Picture a protein surface that offers a binder very little to hold by charge. It is made largely of proline, glycine and alanine, with a few larger apolar side chains beside them and only a scattering of polar groups. Much of what a partner can reach is either greasy or plain backbone. That was the problem posed by our target, peptide methionine sulfoxide reductase MsrB, an enzyme that repairs oxidized methionine. Our binder was a nanobody. Nothing here was measured in a laboratory: the structures were computed, and each mutation's effect was called from the interface score of a structure prediction model.

The target, possibly one domain of the full protein, read: MDKLEKSLDVWRELLSDERFRICRLGGTERAFSGEYYATSVPGVYHCACCDAPLFDSDAKYDAGCGWPSYFQPVAASALTSRDDYSHGMHRIEVLCARCDAHLGHVFPDGPPPTGLRYCINSASLRLKPRDEG

The starting nanobody, numbered straight along the chain, read: EVQLVESGGGLVQPGGSLRLSCVGSGRGFSSYSMGWYRQAPGQEPEFLARIMTGGLTGYADSVKGRFTISRDLAKSTVYLQMDYLKPEDTAVYYCNAYNMKTLETAWGQGTQVTVSS

Computed backbone of the complex, before any changes:
């Protein structure tokens, strides 16, 4: 996969303040405040920063947690992950593999078939609806 | 291809304990997160516990404090220790493996646990 690298100054110019805070600085949107926590429109969720495809709506489900939740990404190469020890917690952060945007975290309490819950900030995503293509 | 075989199920009295084992075959067992689910007749599968590749664990509220997941990488085995068993724990118990880097998923064929006096 071809890596996309830009300086923080360039990202600040390209992104809204909220997307910059979340995707580049590692912030978290407030629960139930984002665009996609209850969305059911079929399509593919792309990285808000670099437009790489990340999640298909077919993997989306209602976890009741206030953020959009998915049981897997579109492809094995879509994400990277790393340990996150911030806020006195041990979590696993997930990032866009292409541009390293902070997306959210993955938890072990998800549904079949994978058992994983990718809990993602709506601000890190842009839905591209699939209807009629 | 990863193949999973569960064992350790059986009949146990209420309040009793069982330890389930899930032995994985295939390359790269340490690269999989491993989980346990159960399914009673006519019901949807229920998540119980999962252990991630780095050791992070998660439990369903219904079993937290009674069930413990663990793994032995040298034996390619994941365990589910079940304590204080109740009649509502009666189900077929399934082991699951998922690789976050390849998206490969595998399921065992299940082992029956029956909690009855």
């Amino acid at each position: 996969m071809d890596k996309l690298e830009k300086s923080l100054d360039v990202w600040r110019e390209l992104l809204s303040d909220e997307r910059f805070r979340i995707c580049r600085l590692g912030g978290t949107e407030r629960a139930f405040s984002g665009e996609y926590y209850a969305t059911s429109v079929p399509g593919v969720y792309h990285c808000a920063c670099c437009d790489a495809p990340l999640f298909d709506s077919d993997a989306k489900y209602d976890a009741g947690c206030g953020w959009p939740s998915y049981f897997q990404p579109v492809a094995a190469s879509a994400l990277t992950s790393r340990d996150d020890y911030s806020h006195g917690m041990h979590r696993i952060e997930v990032l866009c593999a292409r541009c390293d945007a902070h997306l959210g975290h993955v938890f072990p309490d998800g549904p079949p078939p994978t058992g994983l819950r990718y809990c993602i900030n709506s601000a890190s995503l842009r839905l591209k609806p699939r209807d009629e293509g | 291809e990863v193949q999973l075989v569960e064992s350790g199920g059986g009949l146990v009295q209420p309040g009793g304990s069982l330890r389930l084992s899930c032995v994985g075959s295939g390359r790269g067992f340490s690269s999989y997160s491993m989980g346990w689910y159960r399914q009673a007749p006519g019901q949807e599968p229920e998540f119980l516990a999962r252990i991630m590749t780095g050791g992070l664990t998660g439990y369903a509220d219904s079993v937290k404090g009674r069930f413990t997941i663990s793994r032995d990488l040298a034996k390619s085995t994941v365990y589910l220790q079940m304590d204080y068993l109740k009649p509502e724990d009666t189900a077929v118990y399934y082991c699951n493996a998922y690789n976050m880097k390849t998206l490969e998923t595998a399921w065992g064929q299940g082992t029956q646990v029956t909690v009855s006096s």

In the starting model, three stretches of the nanobody met the target. From the framework, Phe47 lay against Pro108 and Asp109, Trp107 covered Pro113, and Tyr37 touched Pro112 while its side chain hydrogen-bonded to the backbone of Gly110 and Gly115. From CDR2 came Arg50, Met52 and Leu56. From CDR3 came Asn96, Tyr98, Met100 and Leu103, the last sitting over Pro73, Ala75 and Ala76. That was our first template.

The first mutant carried two CDR3 mutations, N96P and T102S. It would seem that together they left predicted affinity for the target far lower. In the template, the Asn96 side chain hydrogen-bonded to the backbone of Pro113, and Pro96 kept no lasting contact. Residue 102 grazed Ala76 before and after. The likely reason is that proline's side chain cannot form the hydrogen bond that asparagine made. The template stayed.

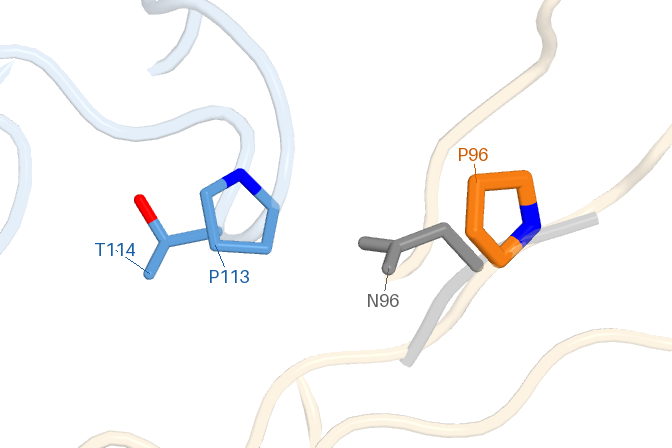
N96P beside target residues Pro113 and Thr114, with the old side chain in gray, the new one in orange and the target in blue. Throughout, dashed lines are the polar contacts of just the one model drawn; a bond that most other predictions lack is treated as absent in the text.

Next came T57R in CDR2 with Y98E in CDR3. The pair left the nanobody a much weaker binder, by prediction. Thr57 had only brushed Pro108, while Tyr98 had rested on Thr114 and Leu116. The model found no arrangement of this mutant it could trust, so there were no new contacts to read. A charged glutamate in place of an aromatic ring beside Leu116 may well have been the problem, but the mutant did not separate the two changes. We kept the template.

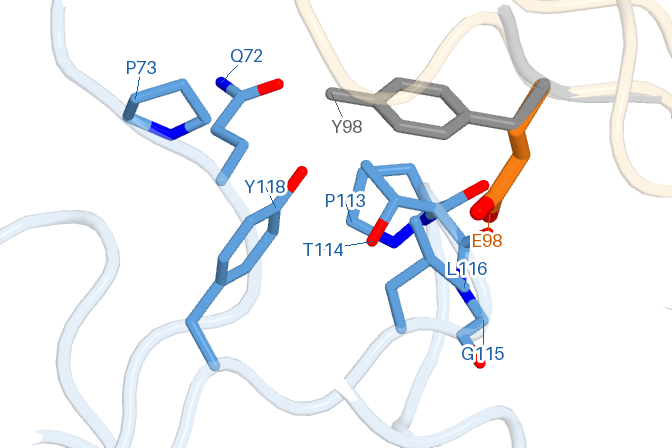
Y98E laid onto the earlier design's pose, near target residues Pro113, Thr114, Gly115 and Leu116.

The third mutant joined R50Q in CDR2 to N96G in CDR3. Its interface score against the target was likely far worse than the template's. Arg50 had lain against Pro108 and Gly115 and hydrogen-bonded through its side chain to the backbone of Thr114 and Gly115; Asn96 had its bond to Pro113. The mutant gave no dependable pose. Glycine has no side chain with which to replace asparagine's hydrogen bond, which probably hurt, though the share owed to R50Q stayed unknown. The template was unchanged.

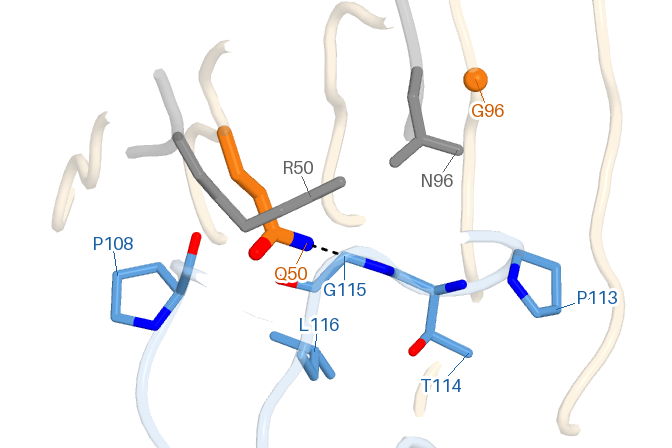
R50Q and N96G, with target residues Pro108, Pro113, Thr114, Gly115 and Leu116.

Then a single mutation in CDR2, M52W. In this model, it appeared to leave the binder much worse at binding the target. Met52 had nestled among Ile92, Pro108 and Leu116, and with tryptophan there the predicted complex lost its definition. Tryptophan is just as willing to meet apolar neighbors, so bulk is the likelier culprit. The template held.

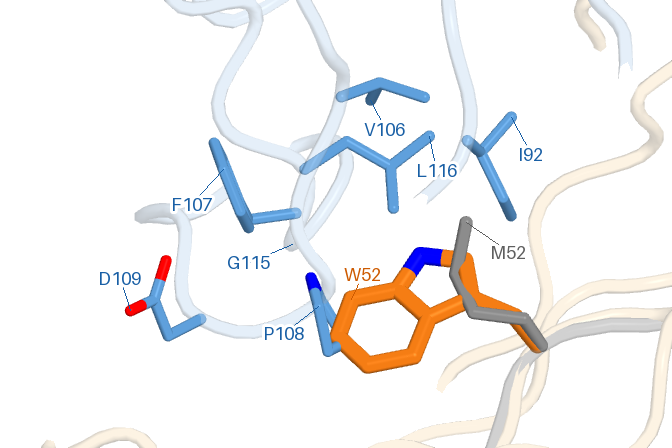
M52W laid onto the earlier design's pose, near target residues Ile92, Pro108 and Leu116.

We stayed in CDR2 for L56F and G58S. With both installed, the nanobody was predicted to prove an inferior binder, by a plain margin rather than a collapse. Leu56 had been in contact with Ile92; Phe56 met His90 instead. Ser58 grazed Pro108, as Gly58 had, and now Asp109 too. Perhaps the larger ring could not keep leucine's place on Ile92, but the two mutations were never tested apart. The template remained.

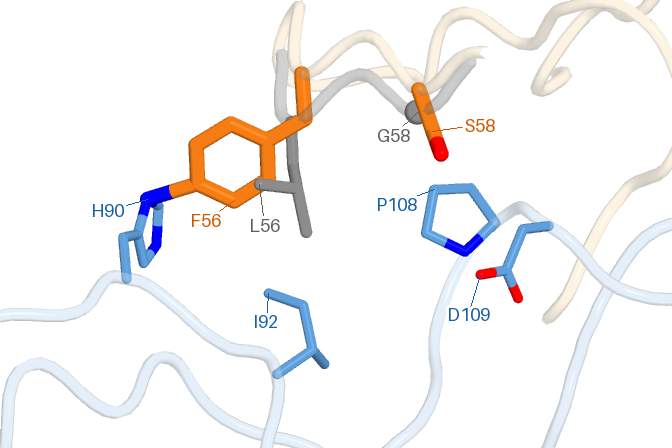
L56F and G58S, with target residues His90, Ile92, Pro108 and Asp109.

In CDR3, the next mutant combined M100G with T105Q. It would seem that this pair left predicted affinity far lower. Met100 had covered Leu116, and Thr105 had skimmed Pro113 and Thr114. No reliable pose came back. Glycine removes the whole apolar side chain that had faced Leu116, a reasonable suspect, with T105Q not cleared. We went on with the same template.

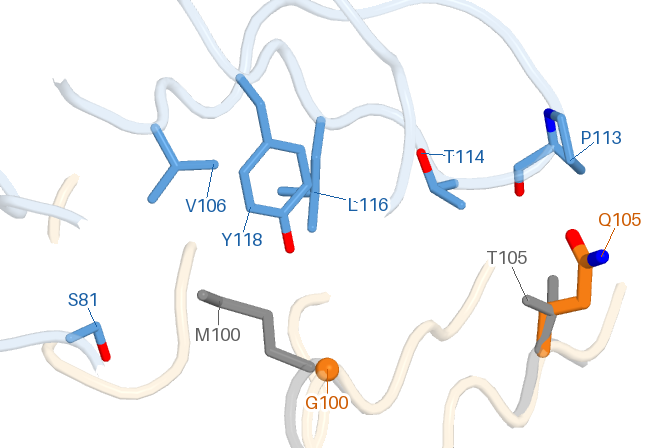
M100G and T105Q, with target residues Pro113, Thr114 and Leu116 among those drawn.

T57K followed, alone, in CDR2. It left the nanobody a stronger binder, by prediction. The contacts did not explain why: Thr57 had brushed Pro108, Lys57 held nothing steadily, and Leu56 even let go of Ile92. The mutant was carried forward as the new template, in whose model Leu56 now sat against His90 and Pro108.

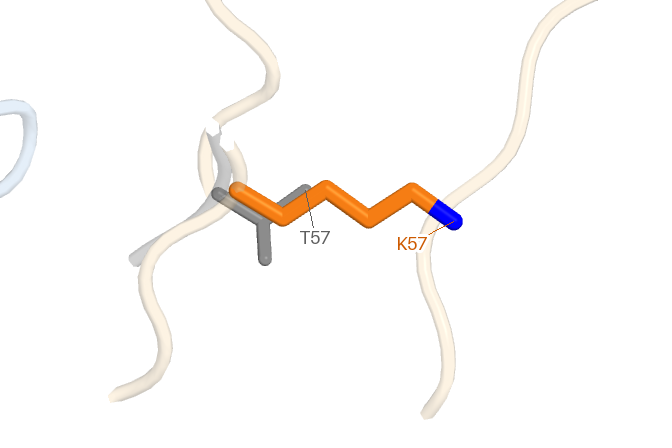
T57K in CDR2, with no target residue close enough to be drawn.

On that template we tried L56I in CDR2 with L103F in CDR3. The interface score was likely far worse than the template's. Locally the contacts grew: Ile56 touched His90, Arg91, Ile92 and Pro108, and Phe103 spread from Pro73, Ala75 and Ala76 to Gln72 and Val74. Elsewhere, Pro45 left Pro112, Met52 left Ile92, and Arg50 lost a hydrogen bond to the backbone of Pro108. Perhaps the bulkier ring was accommodated at the expense of the rest. The template stood.

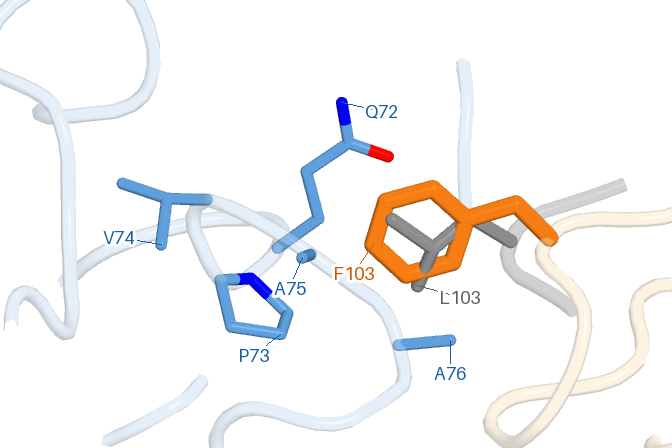
L103F over target residues Gln72, Pro73, Val74, Ala75 and Ala76.

The same two positions then both became proline, L56P and L103P. In this model, the pair appeared to leave the binder much worse at binding the target. Pro56 still reached His90 and Ile92, but Pro103 only skimmed Ala76, where Leu103 had covered Pro73, Ala75 and Ala76. Met52 gained Val106 and Phe107, while framework contacts from Tyr37, Pro45 and Phe47 fell away. Proline's smaller side chain probably could not fill leucine's place at 103. The template was kept.

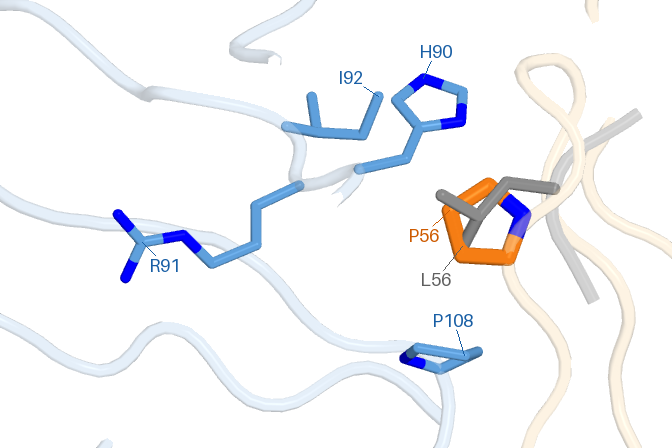
L56P, with target residues His90, Arg91, Ile92 and Pro108.

K101E, in CDR3, reversed a charge. With it installed, the nanobody was predicted to prove an equivalent binder. Both Lys101 and Glu101 merely grazed Ala76, so the side chain's charge presumably had little to act on. With nothing gained, the template was not replaced.

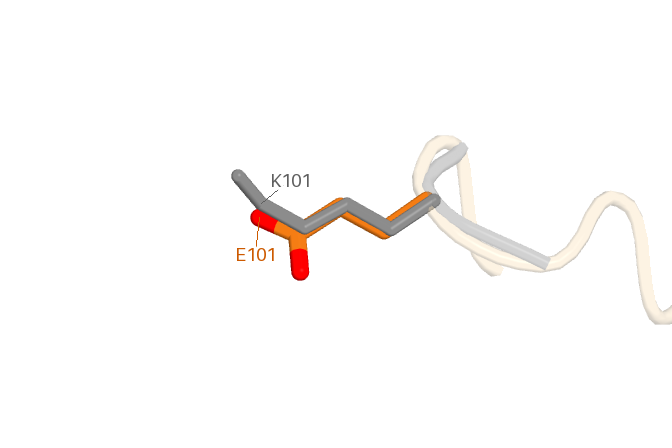
K101E in CDR3, with no target residue close enough to be drawn.

K57T restored the original threonine in CDR2, and L103D came with it in CDR3. It would seem that the two left predicted affinity far lower. Thr57 went back to brushing Pro108. Asp103 made a side-chain hydrogen bond to the backbone of Ala76 but gave up leucine's contacts with Pro73, Ala75 and Ala76. Met100 gained Tyr118, while Trp107 lost its hold on Pro113. A charged group suits that apolar patch poorly, which may account for much of the damage; undoing T57K may have added to it. The template stayed.

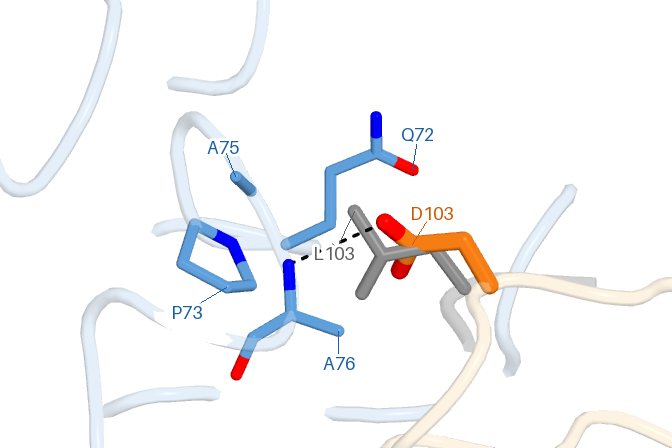
L103D, with target residues Gln72, Pro73, Ala75 and Ala76.

M52V and L56V then trimmed two CDR2 side chains at once. The pair left the nanobody a much weaker binder, by prediction. Met52 had touched Ile92, Pro108 and Leu116, and Leu56 had touched His90 and Pro108; the mutant showed no trustworthy pose. Valine is apolar too, but shorter, so lost reach is a fair guess. Which position mattered more could not be told. The template survived.

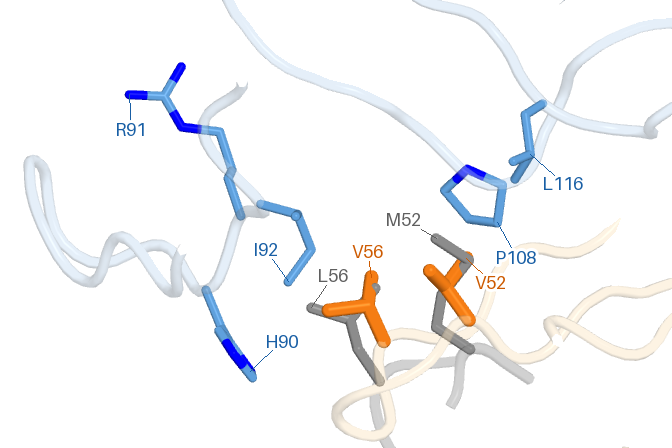
L56V and M52V, with target residues His90, Arg91, Ile92, Pro108 and Leu116.

R50Y and L56M, both in CDR2, came next. The interface score was likely far worse than the template's. Arg50 had hydrogen-bonded to the backbone of Pro108, Thr114 and Gly115 while lying on Pro108 and Gly115. With Tyr50 and Met56 the model could not place the interface convincingly. Tyrosine's rigid ring may have fitted badly where arginine had been, but L56M shares the suspicion. No change of template.

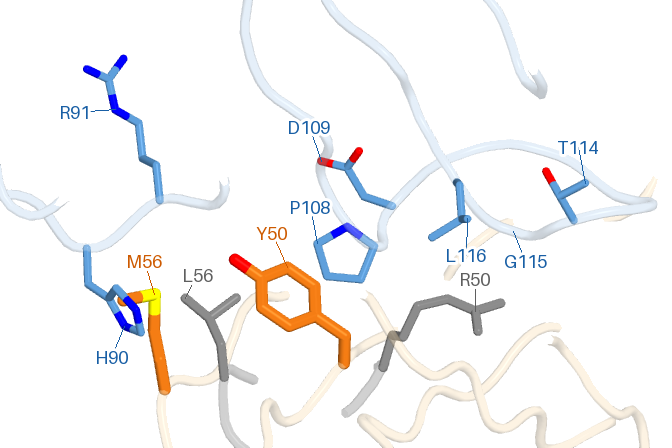
R50Y and L56M, with target residues His90, Pro108, Thr114, Gly115 and Leu116 among those drawn.

K57I in CDR2 was paired with L103M in CDR3. In this model, the pair appeared to leave the binder better at binding the target. Ile57, like Lys57, had no steady contact. Met103 kept Pro73, Ala75 and Ala76 and added Gln72, while Arg50 lost its hydrogen bond to Thr114. Methionine's long, flexible, apolar chain plausibly suited the patch, though the gain belongs to the pair. This mutant became the template.

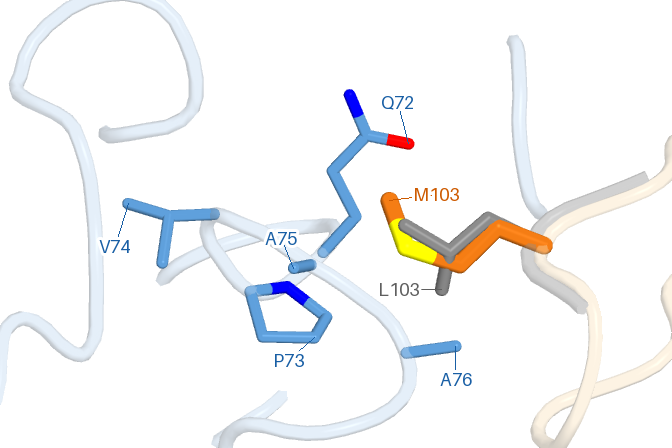
L103M over target residues Gln72, Pro73, Val74, Ala75 and Ala76.

R50I in CDR2 and T105L in CDR3 followed. With both installed, the nanobody was predicted to prove a superior binder. Arg50's hydrogen bonds to the backbone of Pro108 and Gly115 disappeared, but Ile50 lay on Pro108, Gly115 and also Leu116. Leu105 settled on Pro113, which Thr105 had only skimmed. Around them, Tyr37 and Phe47 exchanged some contacts for others. Two apolar side chains on an apolar surface make a sensible explanation, for the pair together. It was carried forward as the template.

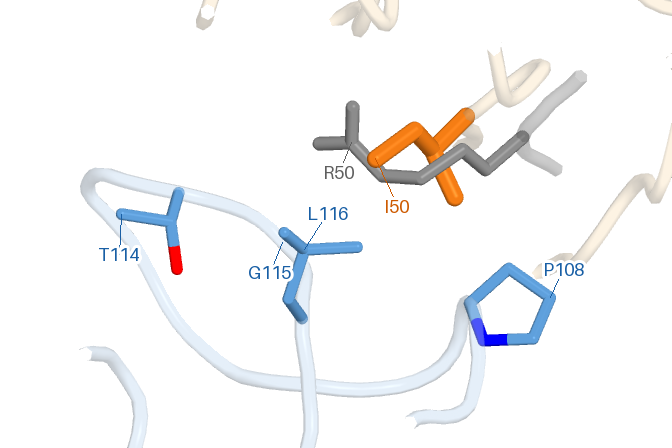
R50I, with target residues Pro108, Thr114, Gly115 and Leu116.

L56M returned, this time with G58N. It would seem that the pair left predicted affinity lower, plainly but not drastically. Met56 exchanged His90 for Arg91 and Pro108, keeping Ile92. Asn58 gained a side-chain hydrogen bond to the backbone of Pro108 and lay against Asp109. Yet Tyr37 lost its hydrogen bond to Gly115, and Phe47 lost Asp109 and Gly115. Those framework losses may have outweighed the local gains. The template stayed.

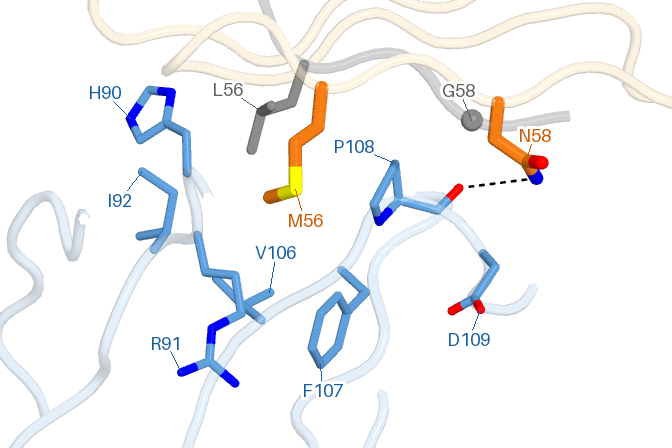
L56M and G58N, with target residues His90, Arg91, Ile92, Pro108 and Asp109 among those drawn.

L56K and G58A, again in CDR2, left the nanobody a much weaker binder, by prediction. Leu56 had sat on His90 and Ile92, and Gly58 had grazed Pro108; the mutant gave no pose worth trusting. A positive charge in place of leucine beside Ile92 was probably unwelcome, though G58A was never tested alone. The template was not displaced.

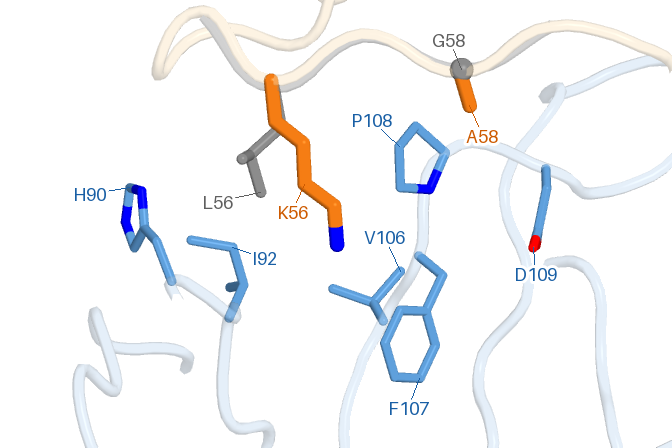
L56K and G58A laid onto the earlier design's pose, near target residues His90, Ile92, Pro108 and Asp109.

There the series ended. The overall best was the mutant that had brought in R50I and T105L, on top of isoleucine at 57 and methionine at 103. It was predicted to be a far better binder than the starting nanobody, with a confidently modelled interface: EVQLVESGGGLVQPGGSLRLSCVGSGRGFSSYSMGWYRQAPGQEPEFLAIIMTGGLIGYADSVKGRFTISRDLAKSTVYLQMDYLKPEDTAVYYCNAYNMKTMELAWGQGTQVTVSS

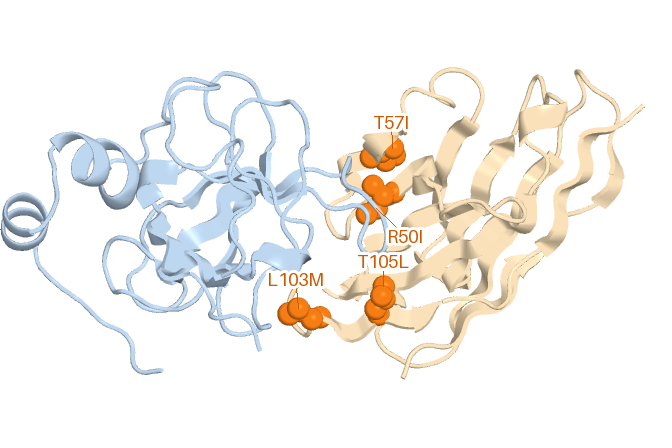
The whole final complex, with the target in pale blue, the binder in pale orange and the side chains that differ from the start as orange spheres.

So what did this target want from a binder? The predictions favored apolar side chains of the right size, with a few well-placed polar groups reaching the backbone.

In CDR2, position 52 favored methionine: tryptophan alone was much worse, and valine failed in company. Leucine at 56 was replaced in seven mutants and never bettered, though always alongside another mutation. Position 50 accepted isoleucine, in a pair, whereas glutamine and tyrosine sat in failing pairs. At 57, lysine alone improved on threonine, and isoleucine did well in a pair, for reasons the contacts did not show. Changes to Gly58 never accompanied a gain.

In CDR3, position 103 favored a flexible apolar chain, methionine or leucine, over phenylalanine, proline or aspartate. Asn96 was best kept for its hydrogen bond to Pro113, and Tyr98 and Met100 for their cover of Leu116, though each was tested only in pairs. Leucine at 105 looked promising against Pro113, again in a pair. Position 101 tolerated either charge. Tyr37, Phe47 and Trp107 were never mutated, but they supported the modelled interface throughout.

What the predictions advise against is placing charge on the apolar patches, adding bulk where the fit is close, and counting a new local contact as a gain before checking what the rest of the interface gave up.